The target is a bacterial HD/PDEase domain-containing protein.

Target sequence: MIPTEEEIKKLWDTYQLPDTKRVHVRLVARVAKFFAEKIPVHTNLLVAAALLHDIDKAAEKLPGERHPDGAVRILREEGMGEVADIVATHPLHAILDPTICPKTIEQKILYLADKMVKYDIVGVDQRFALWRAEQLPQEAREILDASYPKVKALEKEVFNIAGITHADIARLA

Starting binder: MADLRDLSEEERNRLAAQDWRGLFELIRQQGDRVSPETYKRFIIEMLDYDSPKEFVEYVLRYLRQ

Modelled complex:
């Protein structure tokens, strides 16, 4: 099942998604939709996955769950298994593990769109610069350093498929 | 150091004002309440949050379970 925007807003209320995350996921959906205008994809499915990818951020977690496990569980319980599959591969560290990395075009677009957004649409390089400015623990910095070249490779792949440039992203901001 | 599972509102506000380094030092100081596996999980998950303030609420909910 692919939810409507009205059903998505109801889910945000049910799972108490904070307003700051609602702003974030709307920006991610805006980027994802821009890619969907250029790449043949299941646009409604991709937009739903973007709007719901953080649904577990304020929800009660089951033992052993880490983001996005709670989101995947919630979405499957709601009958939204296709949405859950796209959400499952979106966290930064997933690109480091070939068993959970984004593989489908929708998974790749969501992953990339999420790494181009913080409080605004900033693109991959600025997003990583913002992380590096955060005075992170060394272990987190190591994850950033390992993931960066792979995220840039994904960016190149998706931009080439879409036929877009960094200037196109700047106009979305 | 207060148990992160049993903080007053004032203590929570001070915790939420930490930068990432300060927050993770306090998490490390929890000793047996935060296993090495849980610490590694927090490291992986922090990069999915926009700020230490947002993440501290996740940490507190996690530890109360």
């Amino acid at each position: 099942m692919i939810p409507t925007e009205e059903e998505i807003k109801k889910l945000w209320d049910t799972y108490q998604l904070p307003d700051t995350k609602r702003v974030h996921v709307r920006l991610v959906a805006r980027v994802a939709k821009f890619f969907a205008e250029k790449i043949p994809v299941h646009t409604n499915l991709l937009v739903a996955a973007a709007l719901l990818h953080d649904i577990d951020k304020a929800a009660e977690k089951l033992p052993g769950e880490r983001h996005p496990d709670g989101a995947v569980r919630i979405l499957r319980e709601e009958g939204m298994g296709e949405v859950a599959d796209i959400v499952a591969t979106h966290p930064l560290h997933a690109i480091l593990d070939p068993t959970i990395c984004p593989k489908t075009i929708e998974q790749k677009i969501l992953y990339l769109a999420d790494k181009m957004v913080k409080y605004d649409i900033v693109g991959v390089d600025q997003r990583f610069a913002l992380w590096r400015a955060e005075q992170l623990p060394q272990e987190a910095r190591e994850i950033l350093d390992a993931s960066y070249p792979k995220v840039k490779a994904l960016e190149k792949e998706v931009f080439n498929i879409a036929g877009i440039t960094h200037a196109d992203i700047a106009r979305l901001a | 150091m207060a148990d992160l599972r049993d903080l007053s509102e004032e203590e929570r506000n001070r915790l939420a004002a930490q930068d990432w380094r300060g927050l993770f030092e306090l998490i490390r100081q929890q000793g047996d309440r935060v296993s090495p596996e849980t610490y590694k999980r927090f490291i992986i998950e922090m990069l999915d949050y926009d700020s230490p303030k947002e993440f501290v609420e996740y940490v507190l909910r996690y530890l109360r379970q």

Every structure and outcome here is a computed prediction, not an experimental measurement.

## Candidate 1: The C-terminal residue

The binder replacement Q65N was predicted to be harmless. Glutamine had hydrogen-bonded to the backbone of target K61, whereas the shorter asparagine only grazed target E60. That bond, at the very end of the chain, seemed dispensable. The starting design remained the template.

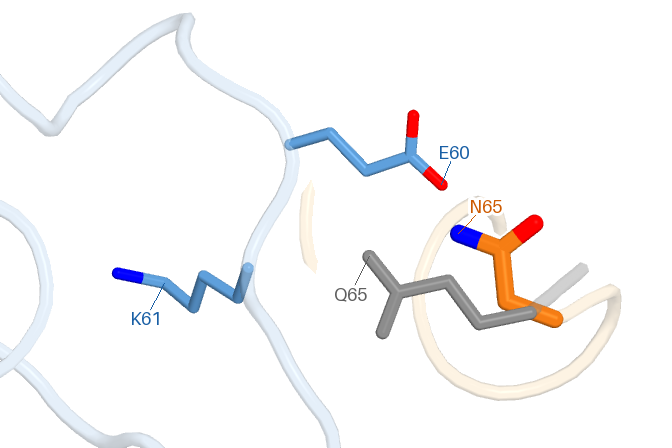
Q65N beside target E60 and K61, with the old side chain in gray, the new one in orange and target residues in blue. Each close-up shows one of several predicted models, with close polar atoms joined by dashes; the text counts only contacts that most of the models share.

## Candidate 2: A phenylalanine in helix 2

With F24T, the modelled interface deteriorated. Threonine still touched target P137, as phenylalanine had, but binder I43 lost contact with that proline and binder M46 with target A140. The large ring may have been bracing these hydrophobic neighbours. The replacement was dropped.

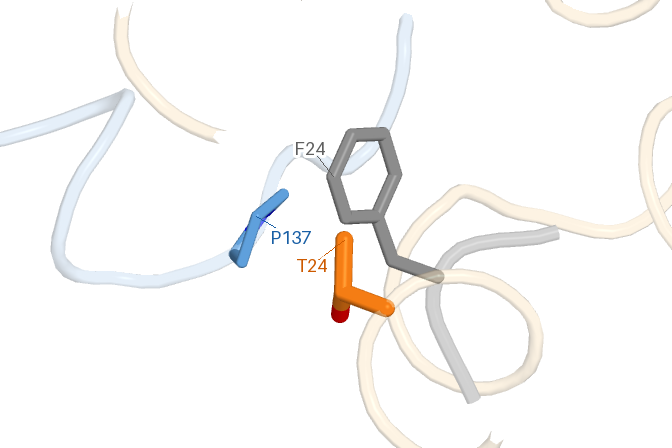
F24T next to target P137.

## Candidate 3: A shorter acid in helix 3

E45D improved the modelled interface and became the template. Glutamate had rested against target R66 and hydrogen-bonded to the backbone of H67. Aspartate formed a salt bridge with R66 instead, suggesting that its shorter reach placed the charge better. Binder D48 also gained a hydrogen bond to the target's L92 backbone, and binder E54 a salt bridge with target K57.

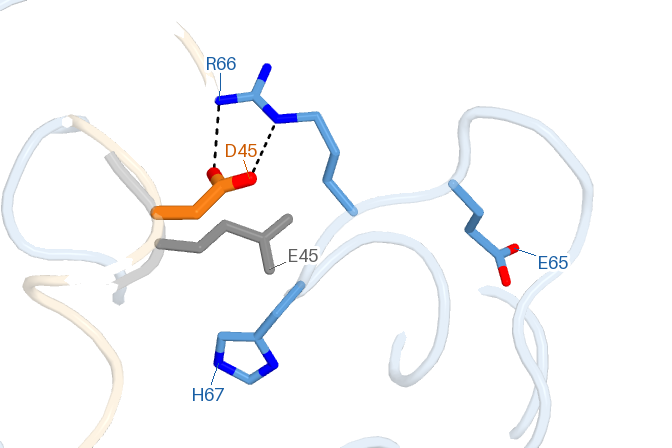
E45D with target E65, R66 and H67.

## Candidate 4: Helix 3 and the tail

Together, R41L/D48E/Q65N left the modelled interface about the same. Leucine kept binder R41's contact with target R66 while removing a pairing of positive charges. E48 preserved the aspartate's contacts but came close to the target's acidic D114, and N65 settled against target P63. Gains and losses may have cancelled, and the template stayed as it was.

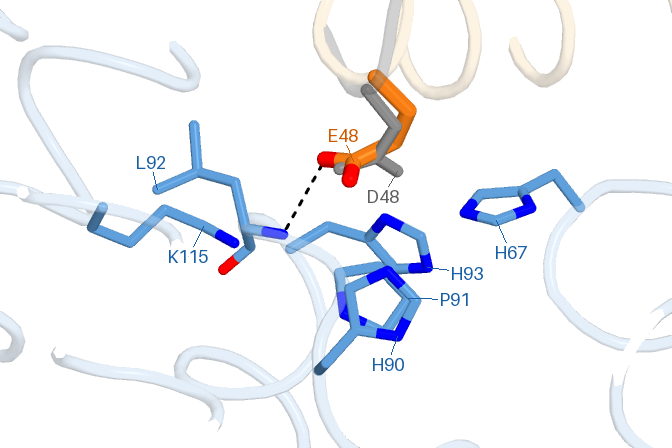
D48E among target H67, H90, P91, L92, H93 and K115.

## Candidate 5: One aromatic for another

W20Y was predicted to be very harmful and was discarded. Tyrosine, in helix 2, still lay against target E134 and L136, but lacked tryptophan's hydrogen bond to E134. Binder M46 also lost target A140, and binder E54 lost K21 packing and its K57 salt bridge. Tryptophan's size and ring NH probably helped seat the whole binder.

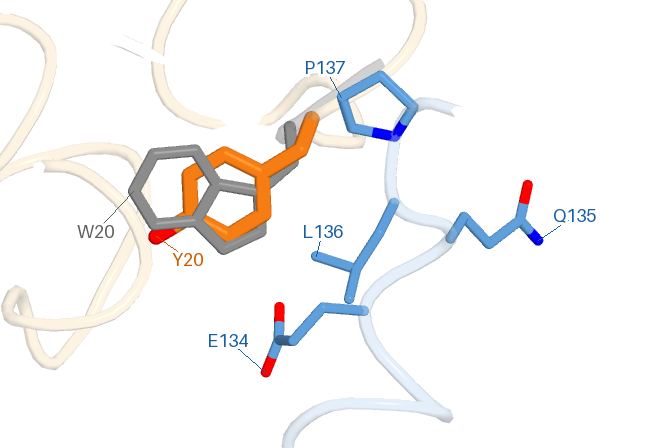
W20Y alongside target E134, Q135, L136 and P137.

## Candidate 6: Three scattered positions

The modelled interface improved with D19S/I44A/R61E, which became the new template. In helix 4, binder R61 had bonded to the target's K57 backbone while sitting near the similarly charged K61. Glutamate relieved that pairing, lying against K61 and hydrogen-bonding to its backbone. A44 kept target H93 but gave up I143, and loop residue 19 lost a faint contact with target Q135.

Elsewhere, binder D48 gained a salt bridge with target K115, though it also neared D114. The charge reversal was a plausible contributor, but no replacement was tested alone.

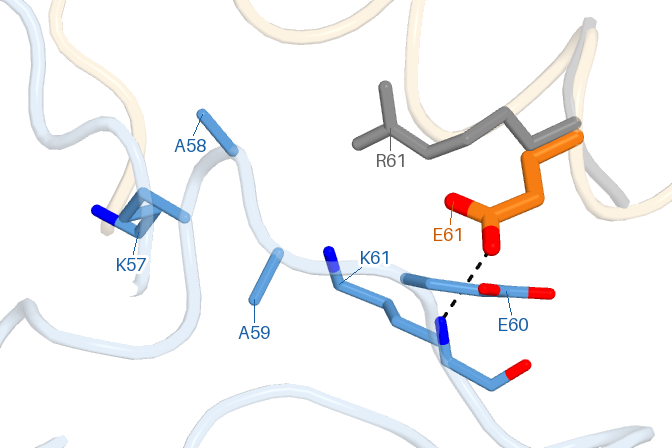
R61E near the target stretch from K57 to K61.

## Candidate 7: Glutamate, lysine and proline

D45E/Y49K/E61P made the modelled interface deteriorate sharply, leaving no reliable placement of the binder. In the template, these positions had engaged target R66, K57, H67 and K61. Lysine could have repelled K57 and proline could have disrupted helix 4, but neither idea could be checked from contacts. The candidate was set aside.

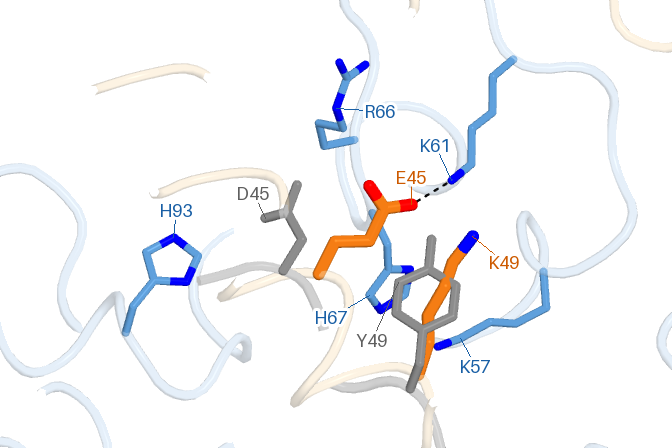
D45E and Y49K with target K57, K61, R66, H67 and H93.

## Candidate 8: Helices 2 and 3 and a loop

The combination F24I/D45T/Y49F was predicted to be strongly harmful. I24 still met target P137, although binder I43 no longer did. T45 touched target R66 but could not supply aspartate's salt bridge. In the loop after helix 3, F49 only brushed target K57, where tyrosine had rested against both K57 and H67. Any of these losses could have mattered, and none of the replacements was kept.

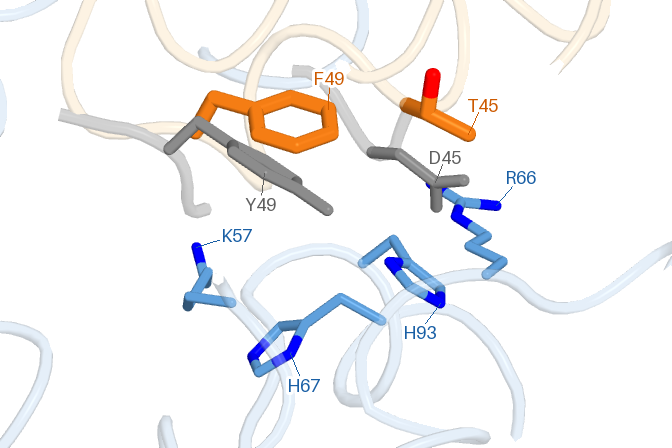
D45T and Y49F near target K57, R66, H67 and H93.

## Candidate 9: Trimming an arginine

Replacing binder R21 with alanine (R21A) made little difference to the modelled interface. The helix 2 arginine had only skimmed target Q135, and alanine formed a backbone-to-backbone hydrogen bond with it. Such a bond needs no particular side chain, so the arginine apparently added little. The template was unchanged.

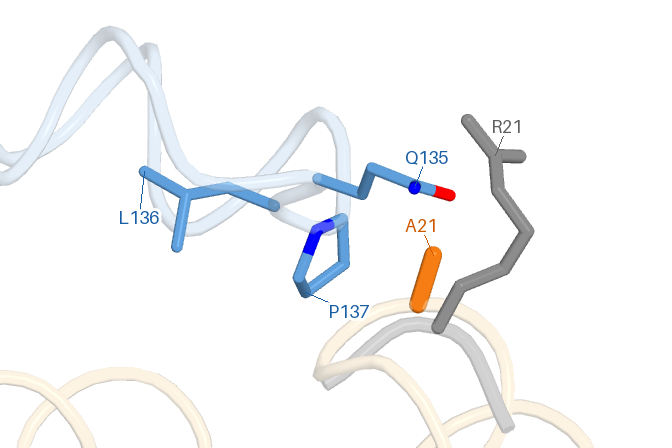
R21A beside target Q135, L136 and P137.

## Candidate 10: Valine, glutamate and leucine

Under I43V/Y49E/E61L, the modelled interface deteriorated badly. The smaller V43 held target E139 and A140 but lost P137. E49 traded tyrosine's packing for a salt bridge with target K57, and L61 touched target K61 without the hydrogen bond. Binder D48 also lost its bridge to target K115. The new charge pair apparently could not offset the losses, and the candidate was dropped.

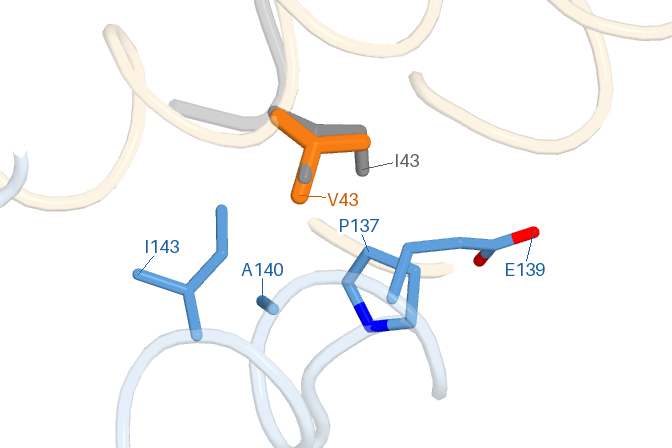
I43V against target P137, E139, A140 and I143.

## Candidate 11: Position 45 revisited

On its own, D45E was predicted to be harmful, so aspartate stayed. Glutamate still formed a salt bridge with target R66, but binder Y58 lost its hydrogen bond to the target's E65 backbone, while binder R41 gained one to G64. The longer acid may have shifted the fit along this target loop. As in candidate 3, length seemed to matter as well as charge.

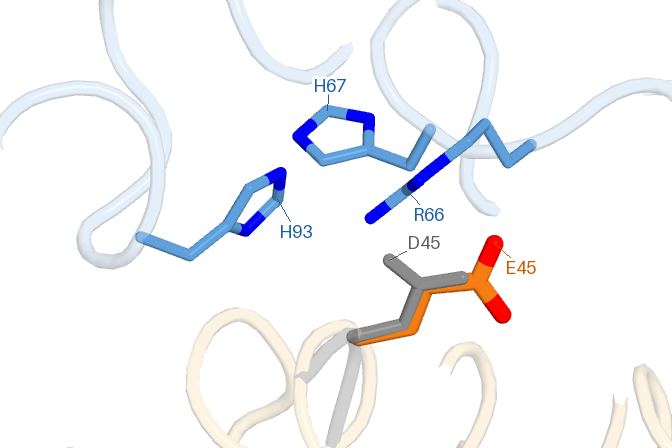
D45E with target R66, H67 and H93.

## Candidate 12: An acid at position 49

Y49E alone caused a severe deterioration of the modelled interface and was not kept. With the tyrosine that had lain against target K57 and H67 gone, the binder could not be placed with confidence. This replacement could therefore have accounted for candidate 10's result. Tyrosine probably offered a broad contact surface that a complementary charge could not replace.

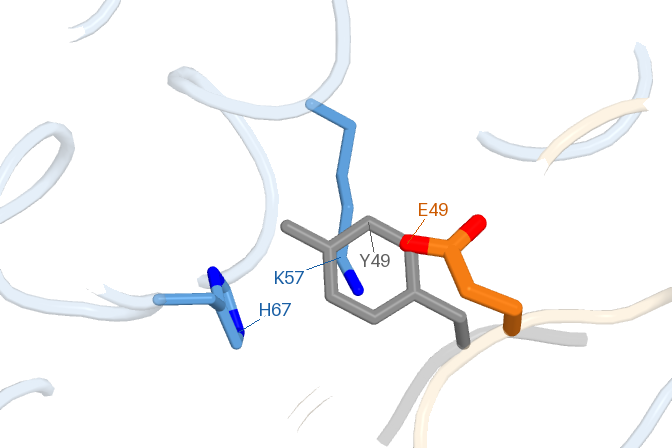
Y49E near target K57 and H67.

## Candidate 13: A shorter acid in helix 4

E54D proved neutral for the modelled interface. Glutamate had touched target K21 and formed a salt bridge with it, while aspartate made no lasting target contact. The loss may have been tolerated because binder D50 also paired with that lysine. The template kept E54.

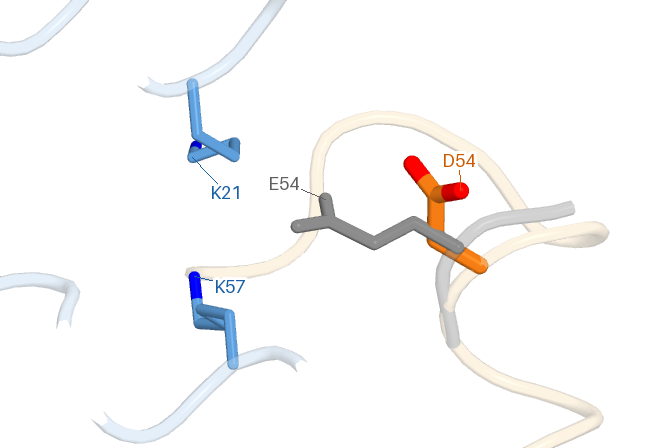
E54D with target K21 and K57.

## Candidate 14: A longer acid in the loop

The prediction for D50E was that it was harmless. Glutamate retained the salt bridge with target K21 and the contact with Y119. The backbone hydrogen bond to target K118 disappeared, as did the one from binder L47 to target W131. Either acid seemed adequate here, and D50 stayed in the template.

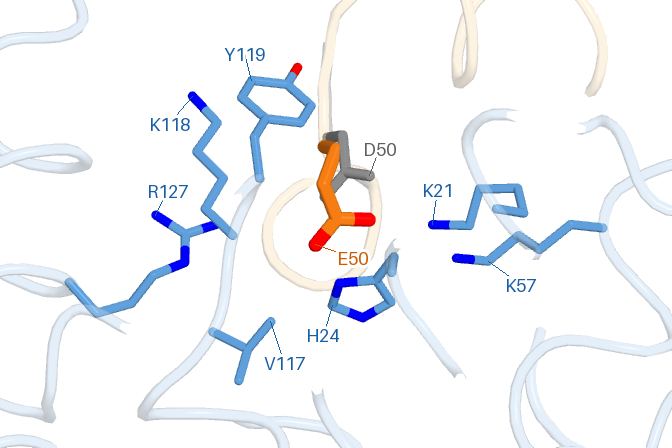
D50E among target K21, K57, K118, Y119 and R127.

## Candidate 15: Rearranging hydrophobic bulk

I43G/L47F/E61I was predicted to be harmful and was not carried forward. Glycine gave up nearly all of isoleucine's contact with target P137, E139 and A140. F47 occupied leucine's pocket of target L92, W131, A140, I143 and L144 and also reached L136, but lost the backbone bond to W131. I61 touched target K61 without a hydrogen bond. The combined result did not show whether phenylalanine itself suited the pocket.

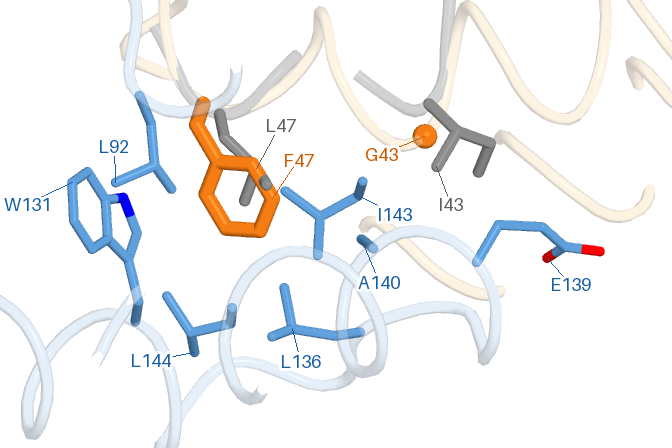
L47F and I43G with target L92, W131, L136, E139, A140, I143 and L144.

## Candidate 16: Helices 2 and 3 and position 50

With R21K/Y39L/D50P, the modelled interface deteriorated steeply, and no dependable binding arrangement emerged. Binder R21 and Y39 had been only marginally in contact with the target, whereas D50 had engaged target K21, K118 and Y119. Proline, lacking both a charge and a backbone NH, was the likeliest cause, though it was never isolated. The template stood.

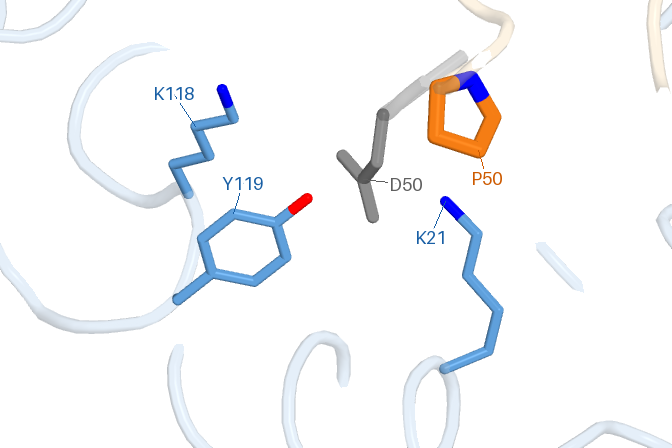
D50P beside target K21, K118 and Y119.

## What the target wants

Candidate 6 was the best design overall, carrying D19S/I44A/E45D/R61E. Its modelled interface was confidently placed and greatly improved over the start.

Final binder: MADLRDLSEEERNRLAAQSWRGLFELIRQQGDRVSPETYKRFIADMLDYDSPKEFVEYVLEYLRQ

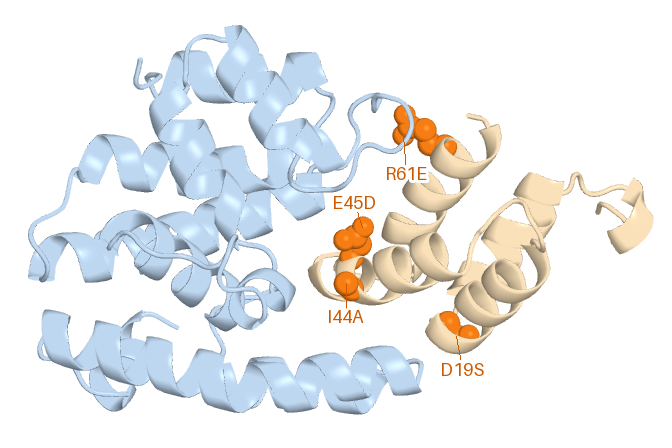
The final complex, with the target in pale blue, the binder in pale orange and side chains that differ from the start as orange spheres.

The predictions favored a hydrophobic centre, with binder L47 in the pocket around target L92 and W131, and F24, I43 and M46 covering the target's P137–A140 patch. They favored tryptophan at binder position 20, bonded to target E134, and tyrosine at 49, against target K57 and H67.

Around that centre, they favored acids facing the target's basic residues: aspartate specifically at 45 for R66, D48 near K115, and either acid at 50 for K21. Glutamate at 61 suited target K61, although its benefit was seen only in combination. Binder positions 21, 54 and 65 tolerated the smaller residues tried.

The predictions argued against shrinking W20 or F24, lengthening D45 or putting an acid at 49. Less certainly, they also disfavored trimming I43, placing lysine or phenylalanine at 49, and introducing proline at 50 or 61.